User: A leucine near the end of the target's last helix lies against arginine, methionine and valine side chains from my 93-residue minibinder. The target is a DUF1893 domain-containing protein from Chloroflexota.

Target sequence: MEDIDLARSLLKDDKQHLVIVKKGQVLFTSRERGIAPFFQAVKSMEKDLHNAAVADRVVGLAVAMLCLHARIASVYGGIASQKALDMLKKKGVAVSSGNTVPYISNYDGTDLCPFEKLAESCRKPSQLFAALLALFAEGGQ

Starting binder: SAEERRARMERVKARAKELREAGEKPGRKDVSNIVDAVVGDSFTGAEKRLLASLVYRHDNGEDVVPDLRRIKDMKQRMDMVTGFVLAYNIIDN

Modelled complex:
């Protein structure tokens, strides 16, 4: 079983929102929505995530940039934005989605999700990671 | 207006390019103009002044992360960080 197939199967468990698998081992799971859990995993695990597979229920541009920063090899999004898919494909990441949408909106659908707005301002994945460090670098912030 | 904002953006980008080519850093007024072009009416005057201060100080070697973290409202902090990235990208092209 490929790492992405395992990650995707575990994502379908209604309890998981994010699953990271490498070499047949589950490296990280989270039931929490949003980008914070994935950011913390990237920050704490660093090179251990190289070539891992990521399955996430929602893959927007911010998640895509984090995947590129962490050198993730394959991605599955339950829902994925077109910009995220295009970015990952352009960079050679194996990616698929259950449902593709134009963009990831905020709660009430009136604008982009705040993290998607941040990601759009960034020219490189490393810039997004640095911005997230400014947002989350000390607990309780 | 949209045309006025686009013209303002073009002017601040041209000025920033001029400074980079001369090997010079933007001054406080240059940064204030860049911030105003980037955020326009979406920020209050106080928010613009804070953002301009953070961008200027960062460009001059200060660590401004603590100041960003003092903004307790997450939406406000996100908007400030996004504005910071946009403004600094004009400076550091």
């Amino acid at each position: 079983m490929e790492d992405i197939d395992l990650a995707r199967s575990l994502l379908k468990d209604d309890k998981q929102h994010l699953v990271i698998v490498k070499k047949g081992q589950v490296l990280f799971t989270s039931r929490e929505r949003g980008i914070a859990p994935f950011f913390q995993a990237v920050k704490s695990m660093e090179k251990d995530l190289h070539n891992a597979a990521v399955a996430d229920r929602v893959v927007g541009l911010a998640v895509a940039m984090l995947c590129l920063h962490a050198r993730i090899a394959s991605v599955y999004g339950g829902i994925a934005s077109q910009k995220a898919l295009d970015m990952l494909k352009k960079k050679g990441v194996a990616v698929s989605s259950g449902n593709t949408v134009p963009y990831i909106s905020n709660y009430d659908g009136t604008d982009l999700c705040p993290f998607e707005k941040l990601a759009e301002s960034c020219r490189k994945p490393s810039q997004l990671f640095a911005a997230l460090l400014a947002l989350f670098a000390e607990g309780g912030q | 207006s949209a045309e006025e904002r686009r013209a303002r953006m073009e002017r601040v980008k041209a000025r920033a390019k001029e400074l980079r080519e001369a090997g010079e850093k933007p001054g406080r007024k240059d940064v204030s103009n860049i911030v105003d072009a980037v955020v326009g009416d979406s920020f209050t005057g106080a928010e613009k002044r804070l953002l301009a201060s953070l961008v200027y100080r960062h460009d001059n070697g200060e660590d401004v992360v603590p100041d960003l973290r003092r903004i307790k409202d997450m939406k406000q902090r996100m908007d400030m960080v996004t504005g910071f990235v946009l403004a600094y990208n004009i400076i550091d092209n």

How do the two fit together?

Model: That leucine is the target's Leu135. The binder's fifth helix runs across it and on toward the target's Ser121 and Arg123, while the fourth helix meets the target's Ala134 and C-terminal tail. All structures and binding outcomes here are computed, and none is measured. Each design is compared with the parent, meaning the best design so far.

User: Is the Met74Leu design predicted to be a poorer binder than the parent?

Model: Yes, a poorer one. Met74, on the binder's fifth helix, only grazes the target's Leu135, Phe136 and Gln141. With leucine, no reliable bound arrangement emerges. A flexible, unbranched side chain may suit this edge better, though such light contacts explain little.

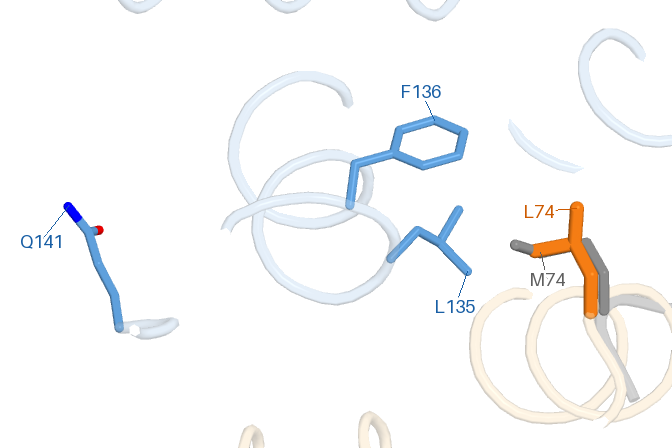
Met74Leu is shown with the old side chain in gray, the new one in orange, and the target's Leu135, Phe136 and Gln141 in blue. The close-ups each come from a single predicted structure, whose polar contacts are dashed; the text follows the consensus of the predictions, so the two can differ.

User: Is Val81Leu a gain-of-affinity mutation in the predictions?

Model: No, it sharply reduces predicted affinity. Val81 sits midway along the binder's fifth helix, against the target's Ala131 and Leu135, and the leucine design cannot be placed with confidence. Leucine is still hydrophobic, so its extra size or different shape is the likely problem.

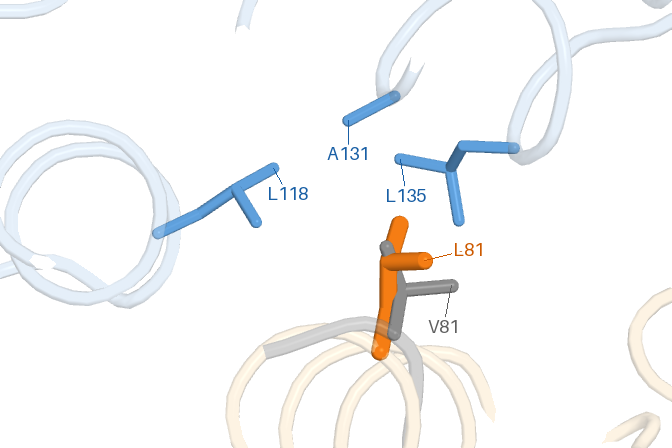
Val81Leu is shown with the target's Leu118, Ala131 and Leu135.

User: Would Met74Asn bind better or worse than the parent?

Model: Far worse, by prediction. The methionine's light touch on the end of the target's last helix gives way to an uncertain pose. Asparagine is short and polar, and it fares worse than leucine, which suggests that hydrophobic character matters even here.

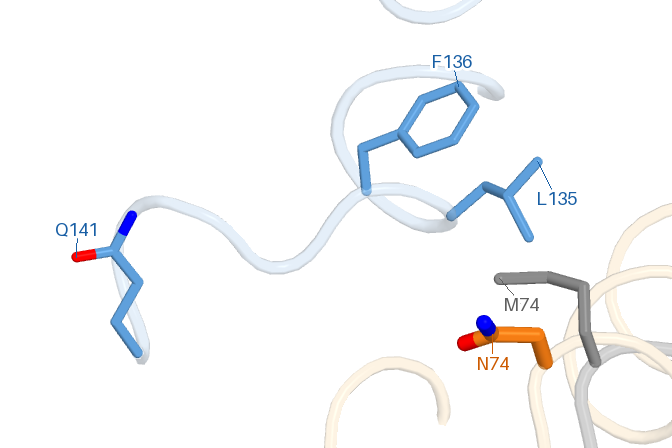
Met74Asn is shown with the target's Leu135, Phe136 and Gln141.

User: Does Arg77Val make a poorer binder?

Model: Yes, it is predicted to be much poorer. Arg77, on the binder's fifth helix, lies against the target's Leu135 and hydrogen-bonds to its backbone. Valine has neither the reach nor a side-chain donor for that bond, which may be why no dependable complex appears.

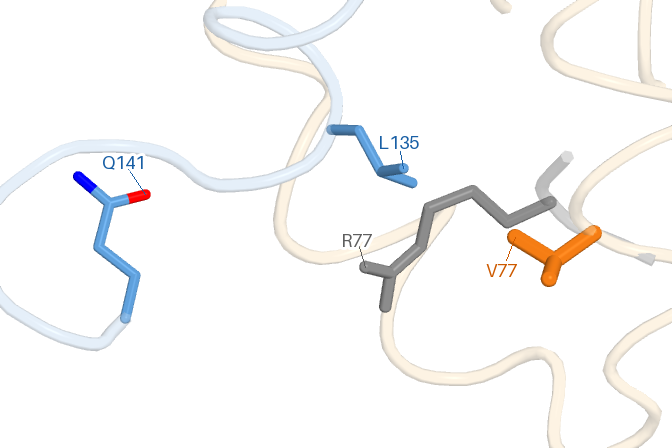
Arg77Val is shown with the target's Leu135 and Gln141.

User: Does Arg69Glu raise affinity?

Model: No, computed affinity falls. Arg69, on the binder's fourth helix, rests against Ala137 and Glu138 in the target's tail. Glutamate reverses the charge and could repel Glu138, but its placement is too uncertain to confirm that.

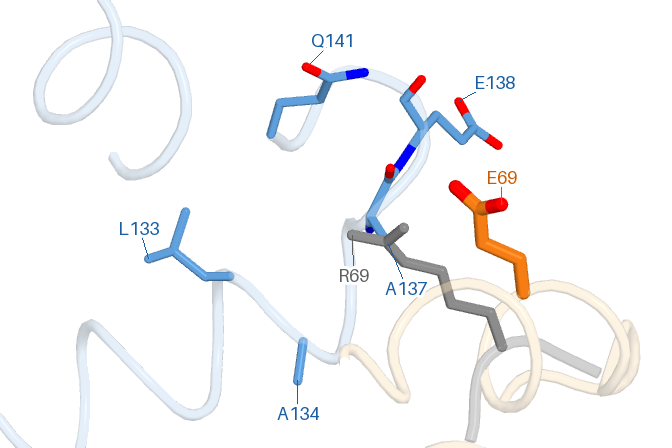
Arg69Glu is shown with the target's Ala134, Ala137 and Glu138.

User: Would Met78Glu bind better or worse?

Model: Much worse than the parent, as modelled. From the fifth helix, the binder's Met78 nestles among the target's Pro114, Phe115, Leu118 and Leu135. The glutamate design has no convincing pose, probably because burying a charge in this hydrophobic patch means shedding water with nothing in return.

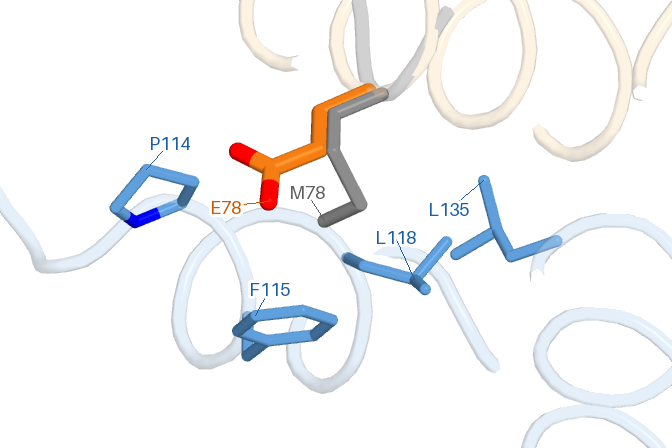
Met78Glu, laid onto the parent's pose, is shown with the target's Pro114, Phe115, Leu118 and Leu135.

User: Is the Arg69Lys design a poorer binder than the parent?

Model: Yes, it is expected to bind less well. Arginine's contacts with the target's Ala137 and Glu138 have no trustworthy counterpart in the lysine model. Lysine is also positive, so keeping the charge is apparently not enough.

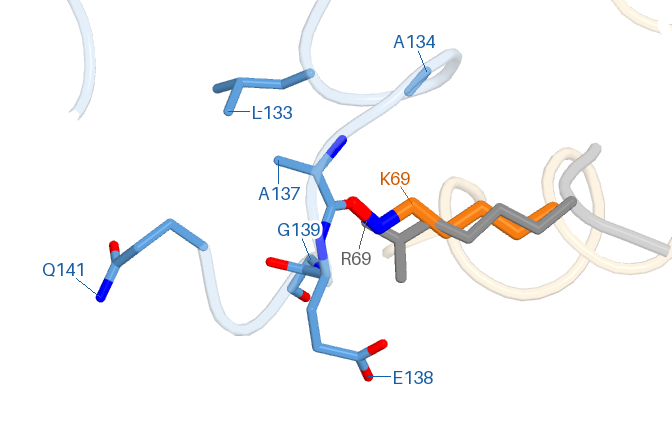
Arg69Lys is shown with the target's Ala137, Glu138 and Gly139.

User: Does Arg77Leu bring a gain in affinity?

Model: No, it lowers predicted affinity, and the binder's position becomes unclear. Leucine could in principle replace some of arginine's nonpolar contact with the target's Leu135, perhaps explaining a smaller loss than with valine, but its side chain cannot bond to that backbone.

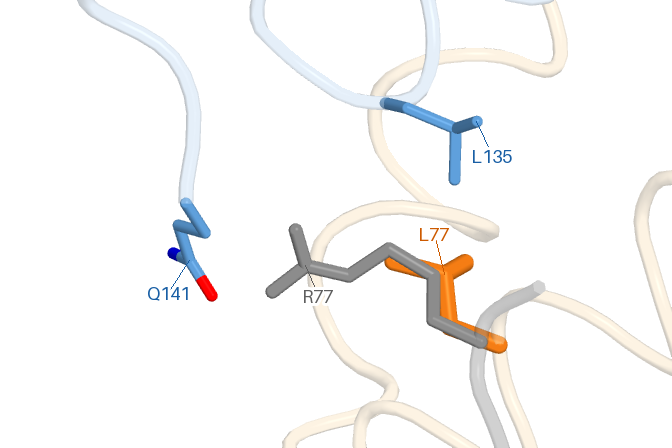
Arg77Leu is shown with the target's Leu135 and Gln141.

User: Would Val81Tyr bind better or worse than the parent?

Model: Far worse in the prediction. Valine fits against the target's Ala131 and Leu135, whereas tyrosine yields no settled complex. Taken with the leucine result, this suggests that the helices approach too closely here for a larger side chain.

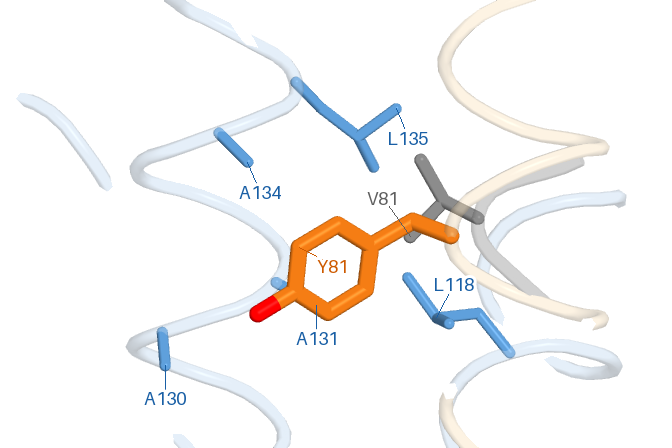
Val81Tyr is shown with the target's Leu118, Ala131, Ala134 and Leu135.

User: Does Arg5Glu give a poorer binder?

Model: No, a roughly equivalent one is predicted. Position 5 is on the binder's first helix, and neither residue makes lasting contact with the target, so the charge reversal presumably goes unfelt. The starting design remains the parent.

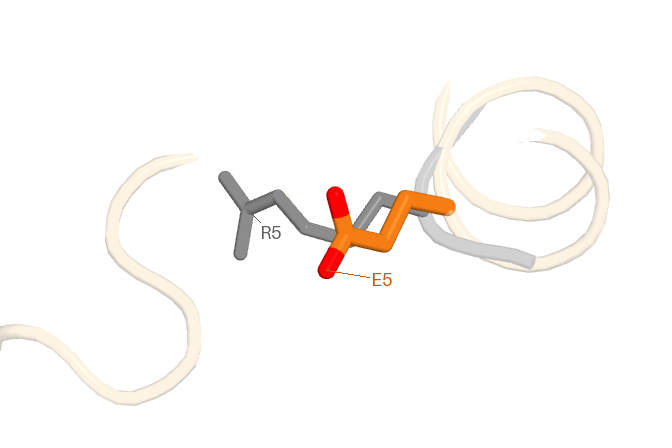
Arg5Glu is shown with no target residue close enough to draw.

User: Is Arg69Gly a gain-of-affinity mutation?

Model: Yes, predicted affinity improves greatly. Where arginine leans on the target's Ala137 and Glu138, glycine only brushes the tail from Ala137 to Gly140. Elsewhere, the binder's Arg70 now meets the target's Gly140, its Met74 settles on Leu135, and its Arg77 adds a hydrogen bond to the backbone of Ala137, although its Val81 loses contact with Leu135.

Removing the side chain seems to let the tail lie closer, which neither glutamate nor lysine would allow. This design becomes the parent.

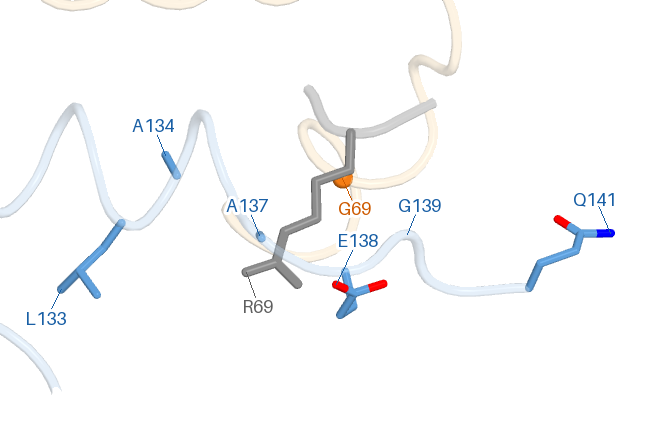
Arg69Gly is shown with the target's Ala137, Glu138 and Gly139.

User: Would the Leu68Phe design bind the target better or worse than the new parent?

Model: Far better, according to the model. On the binder's fourth helix, both leucine and phenylalanine lie against the target's Ala134, but the binder's Val81 now also reaches the target's Leu118 and Ala134. The broad ring may cover the small alanine more fully and help seat the neighbouring helix. The mutation is carried forward with Arg69Gly.

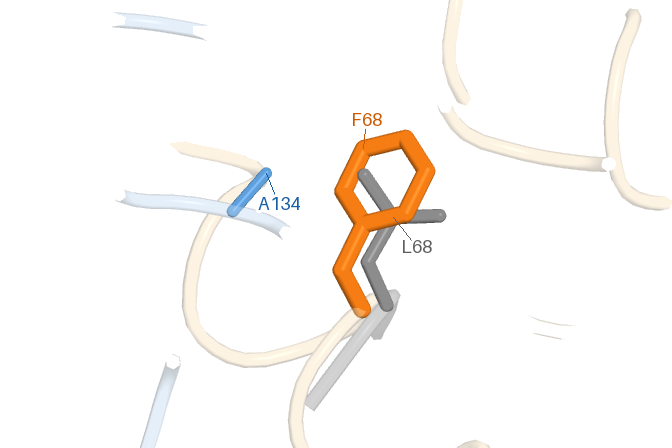
Leu68Phe is shown with the target's Ala134.

User: On this parent, does Arg77Leu make a poorer binder?

Model: Yes, a far poorer one by prediction. The binder's Arg77 now bonds to the backbone of both Leu135 and Ala137 on the target, and leucine again leaves the pose unresolved. The penalty is larger than before, plausibly because the arginine now holds the tail as well.

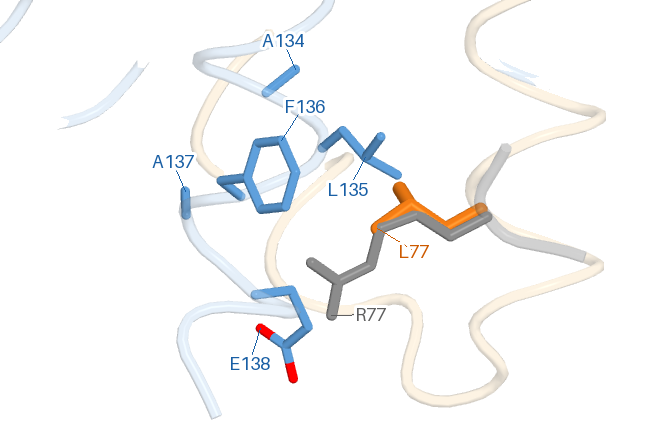
Arg77Leu is shown with the target's Leu135, Phe136 and Ala137.

User: Does Leu86Lys increase affinity?

Model: Yes, computed affinity improves. On the binder's fifth helix, both residues touch the target's Ser121, so the contacts do not explain the gain. Lysine may suit this polar edge by keeping a hydrocarbon stem against the serine while offering its charge to water. The parent now includes Lys86.

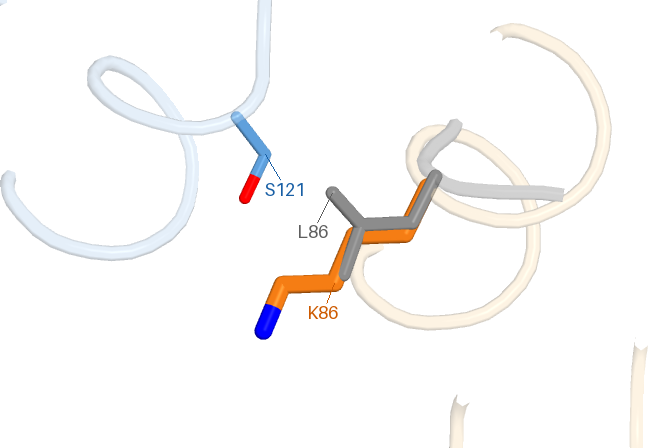
Leu86Lys is shown with the target's Ser121.

User: Would Asn93Glu bind better or worse than the parent?

Model: Neither; the prediction is about the same. At the binder's C-terminus, asparagine only skims the target's Arg123, while glutamate forms a salt bridge with it. An ion pair between loops may gain little over contact with water. The mutation is not kept.

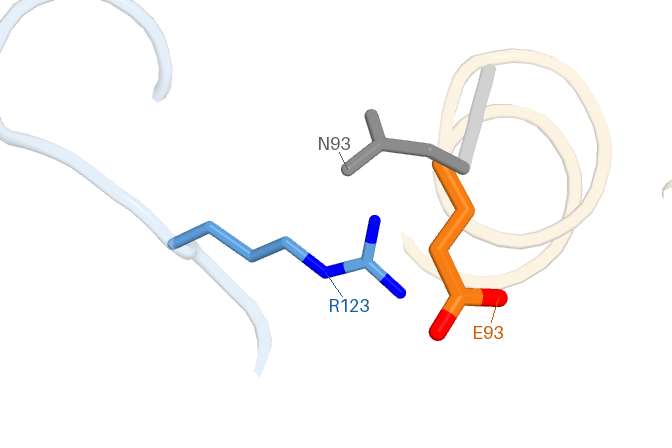
Asn93Glu is shown with the target's Arg123.

User: Is the Arg77Ile design a poorer binder?

Model: Yes, predicted binding is much weaker, with no well-defined complex. Like valine and leucine, isoleucine cannot reproduce arginine's hydrogen bonds to the target backbone, here at Leu135 and Ala137. Hydrophobic bulk alone appears insufficient.

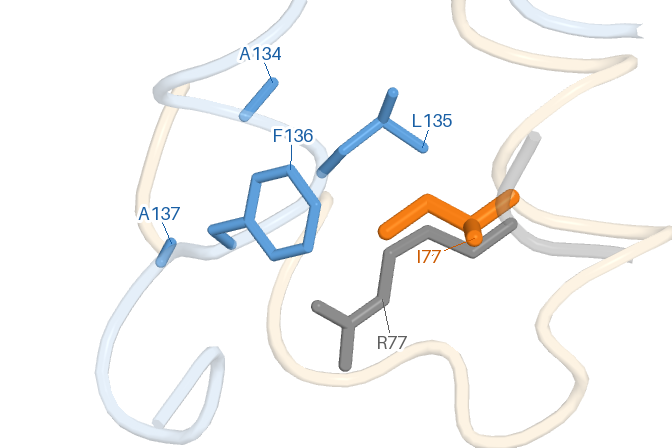
Arg77Ile is shown with the target's Leu135, Phe136 and Ala137.

User: Is Asn89Trp a gain-of-affinity mutation?

Model: No, modelled affinity drops steeply. Asn89, late in the binder's fifth helix, hydrogen-bonds to the target's Gln127 and to the backbone of its Ser121. It also lies against the target's Arg123 and bonds to it through its own backbone. Tryptophan still touches Arg123 but loses those bonds, suggesting that this spot needs a compact polar group.

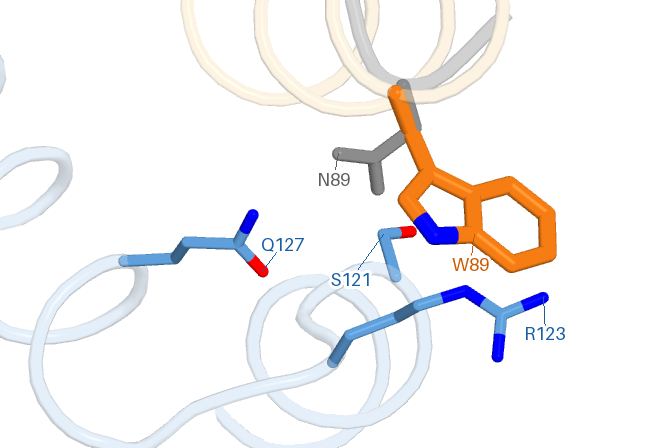
Asn89Trp is shown with the target's Ser121, Arg123 and Gln127.

User: Would Met78Leu bind better or worse?

Model: Neither; it is expected to bind about as well. Leucine keeps methionine's contacts with the target's Pro114, Phe115, Leu118 and Leu135. The binder's Gly69 gains a backbone-to-backbone hydrogen bond with the target's Gly139, and its Thr82 meets Leu118, without a clear net benefit. The patch seems to accept either hydrophobic side chain, and the parent keeps methionine.

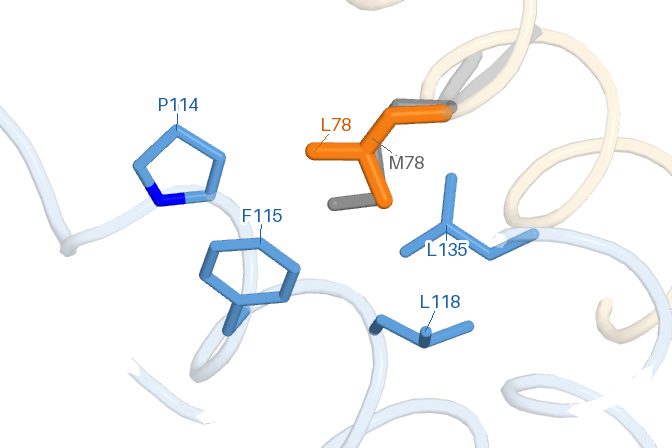
Met78Leu is shown with the target's Pro114, Phe115, Leu118 and Leu135.

User: Is the Val85Ser design a poorer binder than the parent?

Model: Yes, poorer in the prediction. Val85, on the binder's fifth helix, fits against the target's Ser121, Cys122 and Gln127, while serine reaches only Ser121. The lost nonpolar packing probably outweighs a new backbone hydrogen bond between the binder's Gly69 and the target's Gly139. Valine stays.

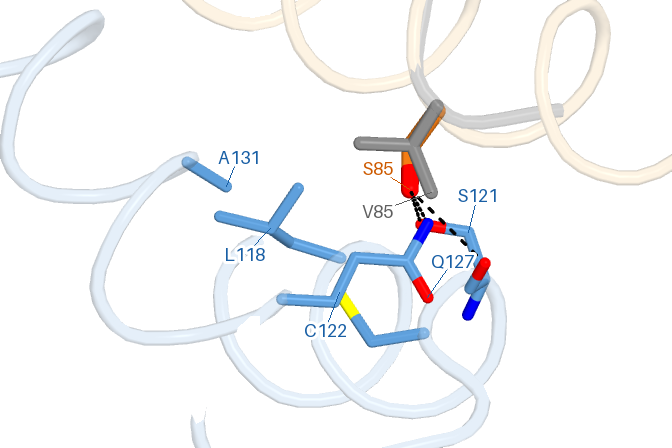
Val85Ser is shown with the target's Ser121, Cys122 and Gln127.

User: Which design is best overall?

Model: The one combining Leu68Phe, Arg69Gly and Leu86Lys. It is predicted to bind far better than the start, with a confidently modelled interface.

Its sequence: SAEERRARMERVKARAKELREAGEKPGRKDVSNIVDAVVGDSFTGAEKRLLASLVYRHDNGEDVVPDFGRIKDMKQRMDMVTGFVKAYNIIDN

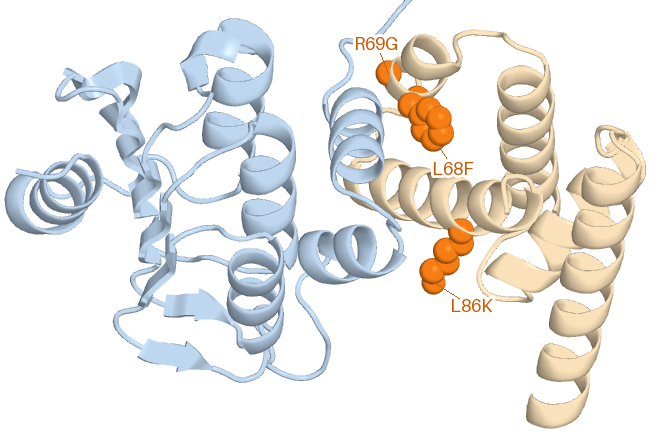
The whole final complex is shown with the target in pale blue, the binder in pale orange, and the side chains that differ from the start as orange spheres.

User: What does this target want from a binder?

Model: The predictions favor a snug hydrophobic centre on the binder's fifth helix, with methionine or leucine at 78 and compact valines at 81 and 85. Hydrogen bonds flank it: the binder's Arg77 holds the target backbone at Leu135 and Ala137, and its Asn89 engages the target's Ser121, Arg123 and Gln127. On the fourth helix, the predictions favor phenylalanine at 68 over the target's Ala134 and glycine at 69 beside the tail. At the edges, methionine is preferred at 74 and lysine at 86.

They disfavor a negative charge at 78, extra bulk at 81 or 89, long charged side chains at 69, shorter replacements at 74, serine at 85, and aliphatic substitutes for the binder's Arg77.